Designing a nanobody against a winged helix-turn-helix protein

The surface this nanobody covers, on a winged helix-turn-helix domain-containing protein, spans two helices and a neighbouring loop, with hydrophobic side chains lying beside positively charged arginines. Every structure and binding effect here is inferred by computation; none has been measured.

The target sequence is: MSTNTKNQTNRILRYLRSGRGITPMSALTRFKCMRLAARIEELRDAGIRIHSRMMNRGGKRFACYSLA

The starting nanobody is: QVQLQESGGGLVQPGGSLRLSCAASGFRVKYFTVGWFRQAPGKEREFVAASDEVVRSTNYADSVKGRFTISTDNAKNTVYLQMNSLNSGDTAVYYCAADQSLTVPSPDEKDYKYWGQGTQVTVSS

Predicted complex (target, then binder):
């Protein structure tokens, strides 16, 4: 795992700890993370409990992740 | 399943040193707040120390500052509490605790979801 990817994972986790959910678009705009699902999988593999909810906006479906 | 296992407790003379270990399974300590609490006979459980690498922060109770050091070995998935200059007031059962959702290394035991079984530290005269 590269240092840049590891920094994204920590920043995403800090964001989730504030009580907010994260989506692929907000991960991209806030953290330049193009593969949010991969970062979430890393956190889940590390034992972090993360809830996912499917959202629908403008006819597009995407996940929103939050701490469980 | 999340588990925390403390070890390293025992009998030590005043002024002595002891290192406690908290081995974690089911989660990576690098992504959790991990802390130490202690409970002396007849007293409420009290905060000792906590650390959190995600927020790069460490917190110590005033009574242990300068004497105790919390540290982490991520390769062994283990958190340590190095205890120096021990005195009779440090006699207690020491508990390891962890949580995934804290924004700071909290001194409040109610903020921690996961707990170990405890290890006894006795400082005898």
């Amino acid at each position: 795992m590269s240092t840049n990817t590891k920094n994204q994972t920590n920043r995403i986790l800090r964001y989730l700890r504030s009580g907010r959910g994260i989506t692929p678009m907000s991960a991209l705009t806030r953290f330049k993370c193009m593969r949010l699902a991969a970062r979430i999988e890393e956190l889940r593999d590390a034992g972090i409990r993360i809830h996912s909810r499917m959202m629908n906006r403008g006819g597009k479906r995407f996940a929103c992740y939050s701490l469980a | 399943q999340v588990q925390l296992q403390e070890s390293g407790g025992g009998l030590v003379q005043p002024g002595g040193s002891l290192r406690l270990s908290c081995a974690a399974s089911g989660f990576r300590v690098k992504y959790f707040t991990v802390g130490w609490f202690r409970q002396a006979p007849g007293k409420e459980r009290e905060f000792v120390a906590a650390s959190d690498e995600v927020v790069r922060s460490t917190n110590y109770a005033d009574s242990v500052k300068g004497r105790f050091t919390i540290s982490t070995d991520n390769a062994k998935n283990t958190v340590y509490l190095q205890m120096n200059s021990l005195n009779s007031g440090d006699t207690a059962v020491y508990y390891c605790a962890a949580d995934q959702s804290l924004t700071v290394p909290s001194p409040d035991e109610k903020d921690y979801k996961y707990w170990g079984q405890g290890t006894q530290v006795t400082v005898s005269s």

Residues are numbered sequentially along each chain, without an antibody scheme. In the binder's first recognition loop, CDR1, Tyr31 and Phe32 cover the hydrophobic patch. Asp52 in CDR2 forms a salt bridge with target Arg17, and Gln100 in CDR3 lies along the target loop. Each design is built on the best so far, the incumbent, and compared with it.

What happens with serine in place of Gly26, lysine in place of Phe32 and tyrosine in place of Asp52? Predicted affinity decreases sharply, and no reliable bound arrangement emerges. Gly26 only grazes target Gly47, but Phe32 rests on Gly47 and Ile48, and Asp52 pairs with Arg17. Putting a charge on a nonpolar surface and removing a salt bridge could each contribute.

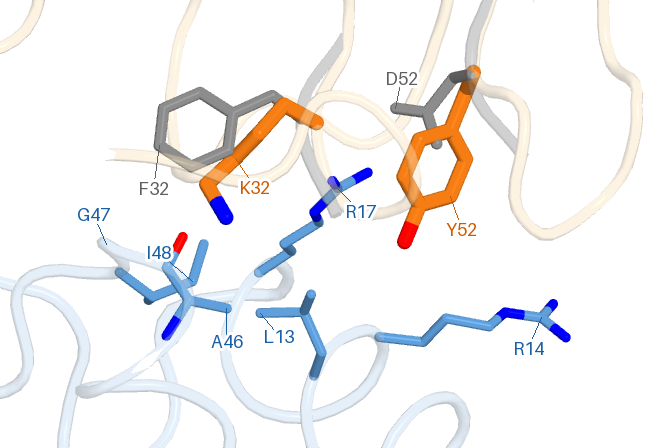
Lysine for Phe32 and tyrosine for Asp52, overlaid on the incumbent's pose near target Arg17, Gly47 and Ile48, with old side chains gray, new ones orange and target residues blue. Only one of the repeated predictions is pictured each time, with dashes for its possible hydrogen bonds; only those that persist from model to model count as bonds in the text.

How about phenylalanine in place of Arg28, tyrosine in place of Val54 and glutamine in place of Leu102? This is a far poorer predicted binder, with no dependable placement. In the incumbent, Arg28 contacts target Ala46, Val54 nestles against Leu13, Arg14 and Arg17, and the backbone of Leu102 hydrogen-bonds to Arg17. Tyrosine may be too bulky for the valine's niche, though the mutations cannot be separated.

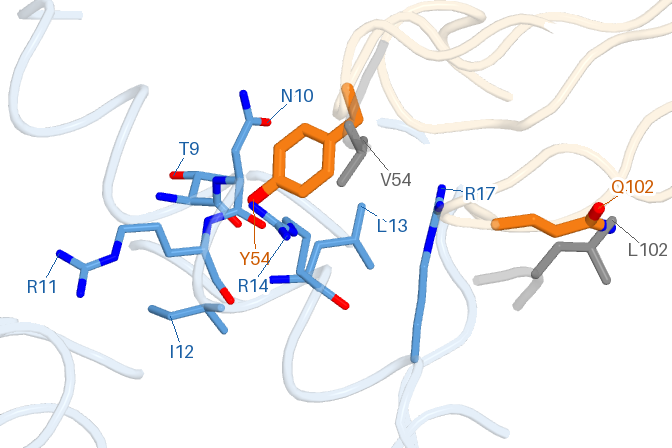
Tyrosine for Val54 and glutamine for Leu102, overlaid on the incumbent's pose near target Leu13, Arg14 and Arg17.

What follows from serine in place of Phe27, arginine in place of Thr33 and tryptophan in place of Asp52? The design ranks far lower, and its docking is uncertain. Phe27 originally skims target Ala46 and Gly47, and Thr33 skims Arg17. That arginine now loses its acidic partner, Asp52, and may also face a repelling positive charge.

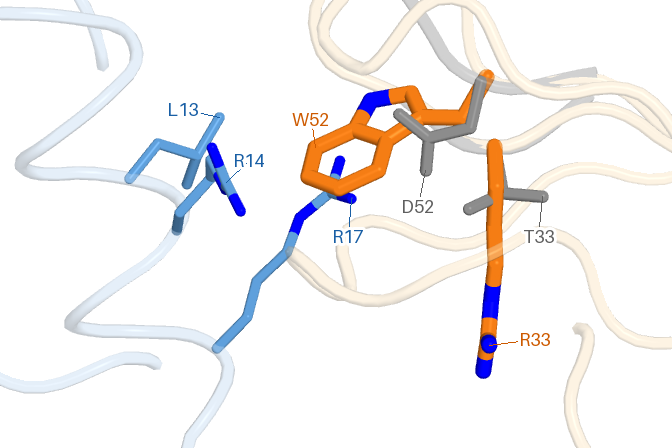
Tryptophan for Asp52 and arginine for Thr33, overlaid on the incumbent's pose near target Leu13, Arg14 and Arg17.

What of methionine in place of Val34 and isoleucine in place of Val55? Predicted affinity increases, and this becomes the incumbent. Binder position 55 leans on target Arg14 before and after, and the larger isoleucine may cover more of the arginine's hydrocarbon stem. Position 34 has no lasting target contact either way, but methionine could help indirectly, so neither mutation earns sole credit.

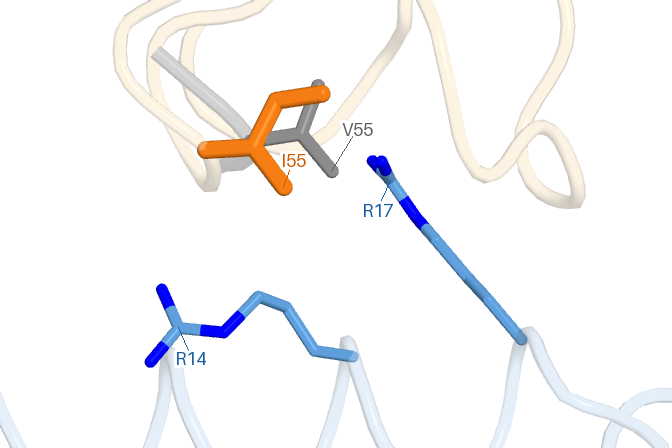
Isoleucine for Val55, beside target Arg14 and Arg17.

How does the binder fare with leucine in place of Thr33, asparagine in place of Asp52 and phenylalanine in place of Tyr114? The modelled interaction gets much weaker, leaving no trustworthy complex. Thr33 and Tyr114 only brush target Arg17 and Arg49, respectively. Asparagine keeps roughly the shape of Asp52 without its charge, making the salt bridge to Arg17 a plausible loss.

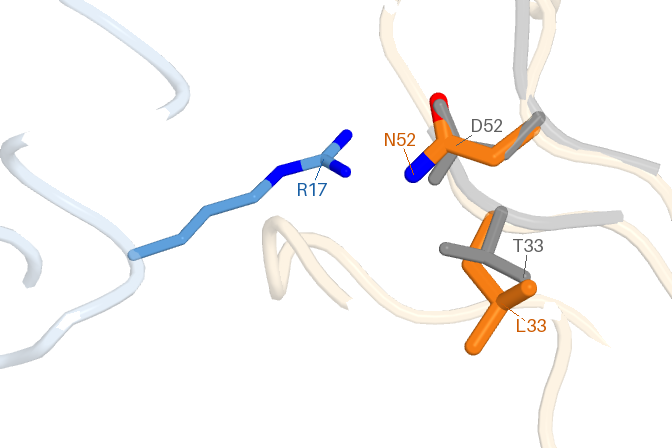
Asparagine for Asp52 and leucine for Thr33, overlaid on the incumbent's pose beside target Arg17.

And alanine in place of Lys113, in CDR3? This is a better predicted binder, and the mutation is carried forward. The lysine holds a positive charge close to target Arg49, whereas alanine makes no persistent contact. The likely benefit is relief from repulsion: a mutation can help without adding an interaction.

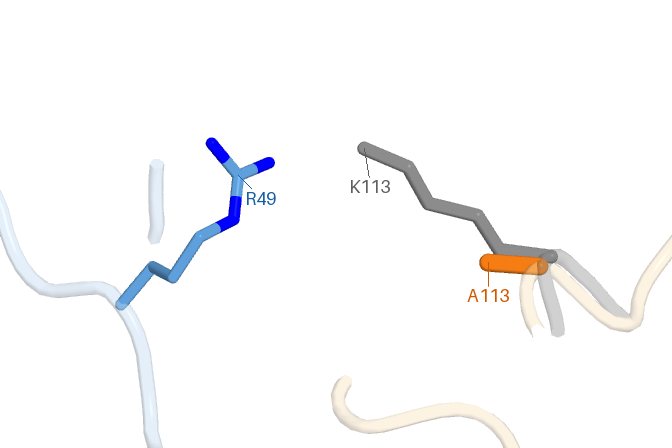
Alanine for Lys113, near target Arg49.

What comes of isoleucine in place of Phe27 and valine in place of Gln100? The pair is predicted to be severely damaging, and the binder cannot be placed reliably. Phe27 makes only glancing contact, but Gln100 lies against target Ile48 and Arg49, hydrogen-bonds to the backbone of Arg49, and uses its own backbone to bond with Arg17. Valine has neither glutamine's reach nor its amide, which may explain the loss.

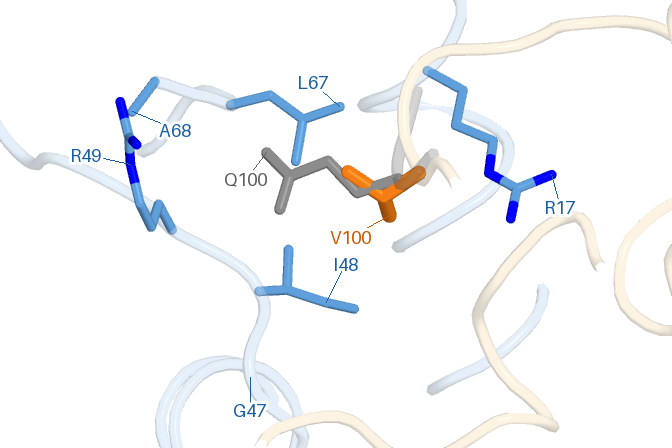
Valine for Gln100, among target Arg17, Ile48 and Arg49.

What does serine in place of Asp52 do alone? Predicted affinity decreases steeply, with no well-defined complex remaining. Serine is small and polar but cannot form a salt bridge with target Arg17. This isolated mutation suggests that the charge pair anchors the interface, consistent with the earlier replacements of Asp52.

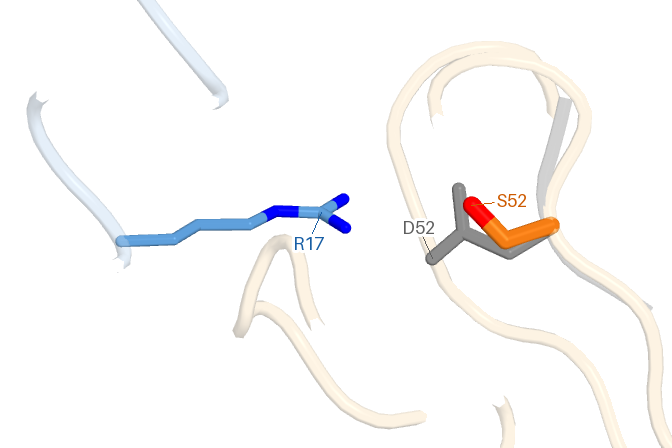
Serine for Asp52, overlaid on the incumbent's pose beside target Arg17.

Where do tyrosine in place of Phe32, arginine in place of Thr33 and asparagine in place of Ser101 leave the design? It ranks far lower, without a convincing bound position. In the incumbent, Phe32 covers target Gly47 and Ile48, Thr33 grazes Arg17, and Ser101 grazes Arg17 and Leu67. The added hydroxyl might suit the nonpolar patch badly, or the new arginine might repel Arg17.

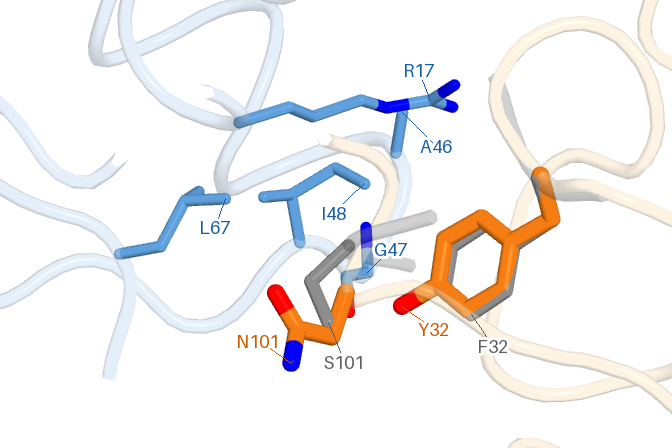
Tyrosine for Phe32 and asparagine for Ser101, overlaid on the incumbent's pose near target Gly47, Ile48 and Leu67.

What is the effect of glycine in place of Arg28? The modelled interaction gets far weaker. The backbone-to-backbone hydrogen bond with target Ala46 survives, but packing on that residue disappears, and binder Val54 loses a backbone hydrogen bond to target Arg14. Glycine has no side chain to pack and may loosen CDR1, perhaps shifting how the whole nanobody sits.

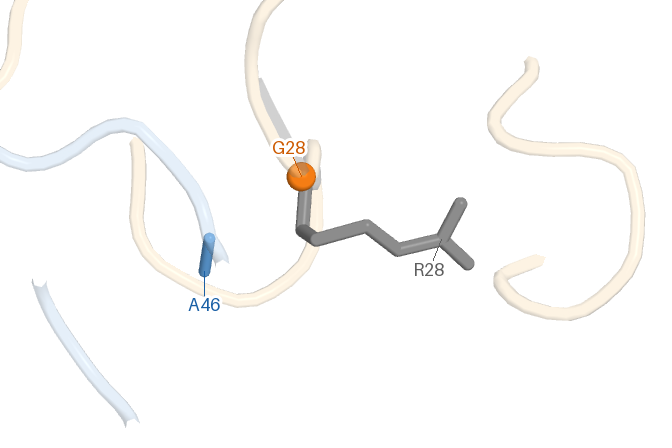
Glycine for Arg28, beside target Ala46.

What about tyrosine in place of Arg28, together with aspartate in place of Gln100? The result is a much poorer predicted binder. Tyr28 preserves the hydrogen bond and packing with target Ala46. Asp100, however, loses the glutamine's hydrogen bonds and merely brushes Arg17, Ile48, Arg49 and their neighbours. Suspicion falls on the shorter side chain, which finds no salt bridge despite the nearby arginines.

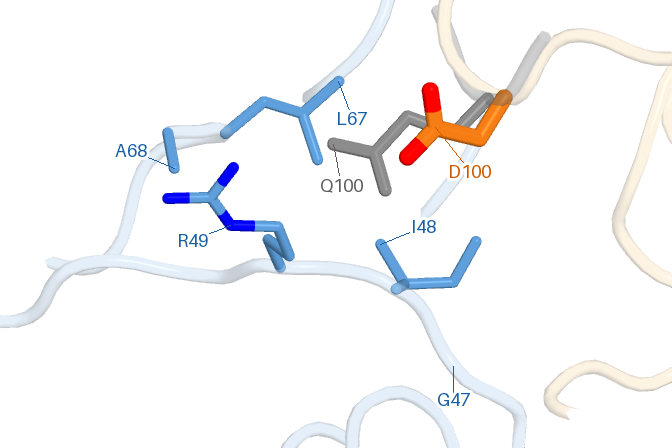
Aspartate for Gln100, near target Gly47, Ile48 and Arg49.

How do serine in place of Lys30, aspartate in place of Arg56 and histidine in place of Ser101 play out? Together they are predicted to be advantageous, and all enter the incumbent. Where Ser101 only skims target Arg17 and Leu67, histidine rests against Leu67 and hydrogen-bonds to the backbone of Ala68. Positions 30 and 56 have no stable contact just before or after the change, yet shedding positive charge may also help against this arginine-rich surface.

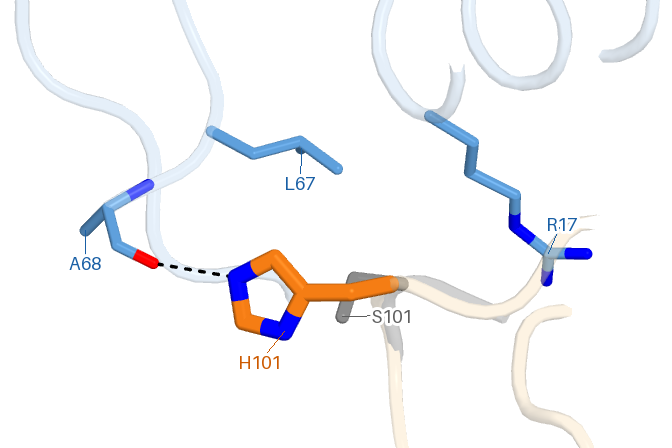
Histidine for Ser101, with target Arg17, Leu67 and Ala68.

What results from phenylalanine in place of Arg28 and tyrosine in place of Asp52? Predicted affinity decreases greatly, and the bound geometry is unresolved. Whether phenylalanine could keep the contacts of Arg28 with target Ala46 is therefore unknown. Removing the acidic partner of target Arg17 could by itself account for the drop.

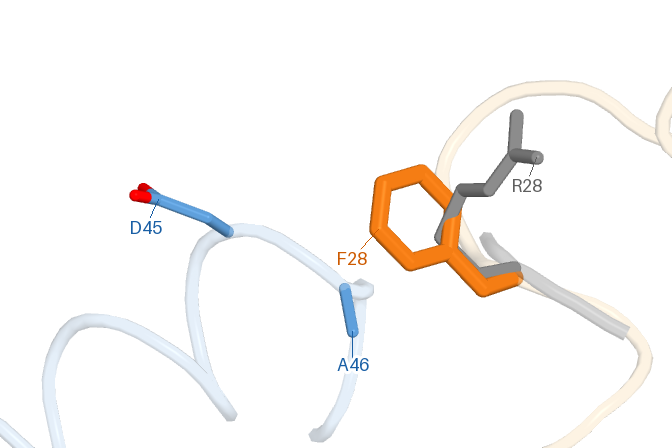
Phenylalanine for Arg28, beside target Asp45 and Ala46.

And serine in place of Gly26, with phenylalanine in place of Thr103? This design ranks much lower. Position 26 still only grazes target Gly47, while the close contact of Thr103 with target Arg17 dwindles to a light touch. The ring may fit poorly, or serine may restrict a backbone shape that glycine allows.

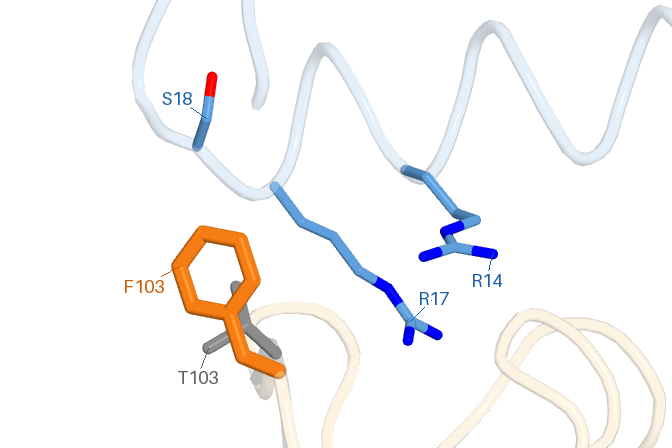
Phenylalanine for Thr103, near target Arg14, Arg17 and Ser18.

What happens given serine in place of Phe27, glycine in place of Tyr31 and lysine in place of Leu102? The combination is predicted to be highly damaging and yields no credible docking. In the incumbent, Phe27 now rests on target Gly47, and Tyr31 spreads across Thr9, Leu13, Leu43, Ala46 and Ile48. Removing these rings probably uncovers the hydrophobic patch, while lysine adds positive charge where the backbone of Leu102 bonds to target Arg17.

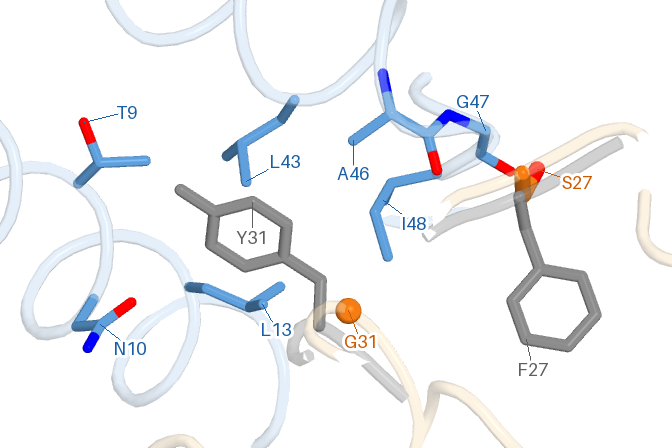
Glycine for Tyr31 and serine for Phe27, overlaid on the incumbent's pose near target Leu13, Leu43, Gly47 and Ile48.

How does a design with lysine in place of Arg28, glutamate in place of Asp52 and tyrosine in place of Val54 compare? Its modelled interaction is much weaker. Lys28 keeps the contacts with target Ala46, and Glu52 keeps the salt bridge. Tyr54 retains the valine's packing on target Asn10 and Arg14 but loses Leu13 and Arg17, and binder Ile55 comes away from Arg14. This suggests that the ring displaces CDR2, although the other mutations may contribute.

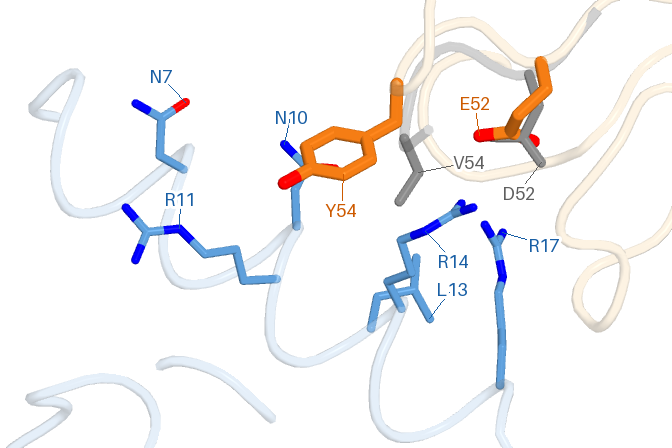
Tyrosine for Val54 and glutamate for Asp52, facing target Asn10, Leu13, Arg14 and Arg17.

What of leucine in place of Val54, proline in place of Leu102 and leucine in place of Tyr114? This is a far poorer predicted binder. Leu54 touches the same target residues as valine, and Pro102 keeps the backbone bond to Arg17. However, the hydrogen bond that Tyr114 makes to target Arg49 in the incumbent disappears, and binder Tyr31 leaves target Thr9, although Gln100 gains a bond to the backbone of target Ala68. These mixed changes do not clearly explain so large a drop.

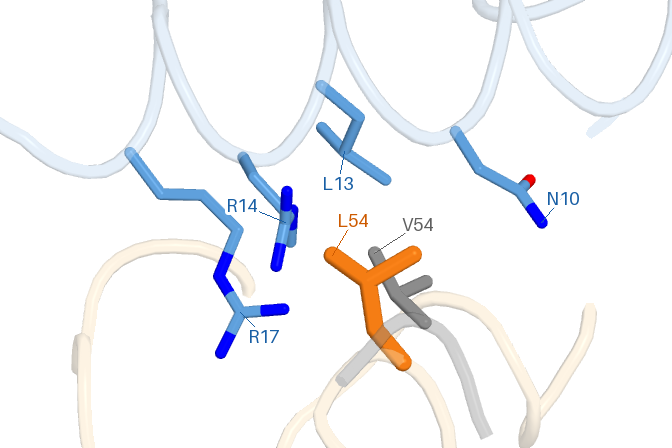
Leucine for Val54, against target Asn10, Leu13, Arg14 and Arg17.

The best design overall carries Ser30, Met34, Ile55, Asp56, His101 and Ala113. It is a far better predicted binder than the starting nanobody, and its interface is modelled with confidence.

Its sequence is: QVQLQESGGGLVQPGGSLRLSCAASGFRVSYFTMGWFRQAPGKEREFVAASDEVIDSTNYADSVKGRFTISTDNAKNTVYLQMNSLNSGDTAVYYCAADQHLTVPSPDEKDYAYWGQGTQVTVSS

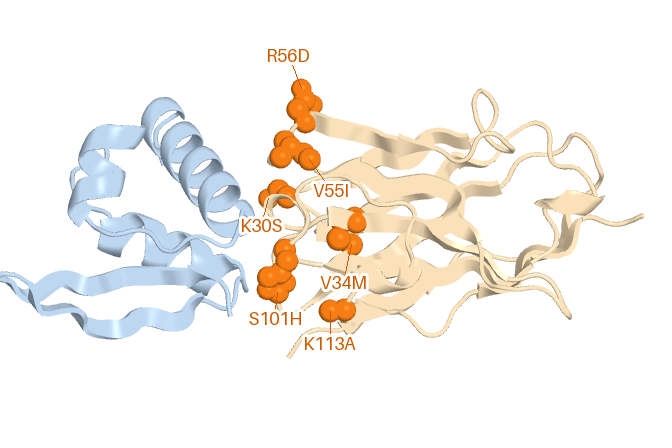
The final complex, with the target pale blue, the binder pale orange and side chains that differ from the start as orange spheres.

What, then, does this target want from a binder? The predictions favor an acid at binder position 52 paired with target Arg17, which is also held by the backbones of Tyr31, Gln100 and Leu102. They favor a side chain at position 28 that can pack on target Ala46, and a small, neutral residue over lysine at 113, near target Arg49. Single mutations support the preferences at 28, 52 and 113.

Less certainly, since the evidence comes from combined mutations, they favor keeping the aromatic rings at 27, 31 and 32, compact valine and threonine at 54 and 103, and isoleucine at 55 against target Arg14. In CDR3, glutamine at 100, histidine at 101 and tyrosine at 114 supply hydrogen bonds to the target's Arg49 and Ala68. The modelled results argue against neutralizing position 52, stripping side chains from CDR1, shortening Gln100, crowding the helix that carries Arg17 with new rings, or placing positive charge beside the target's arginines.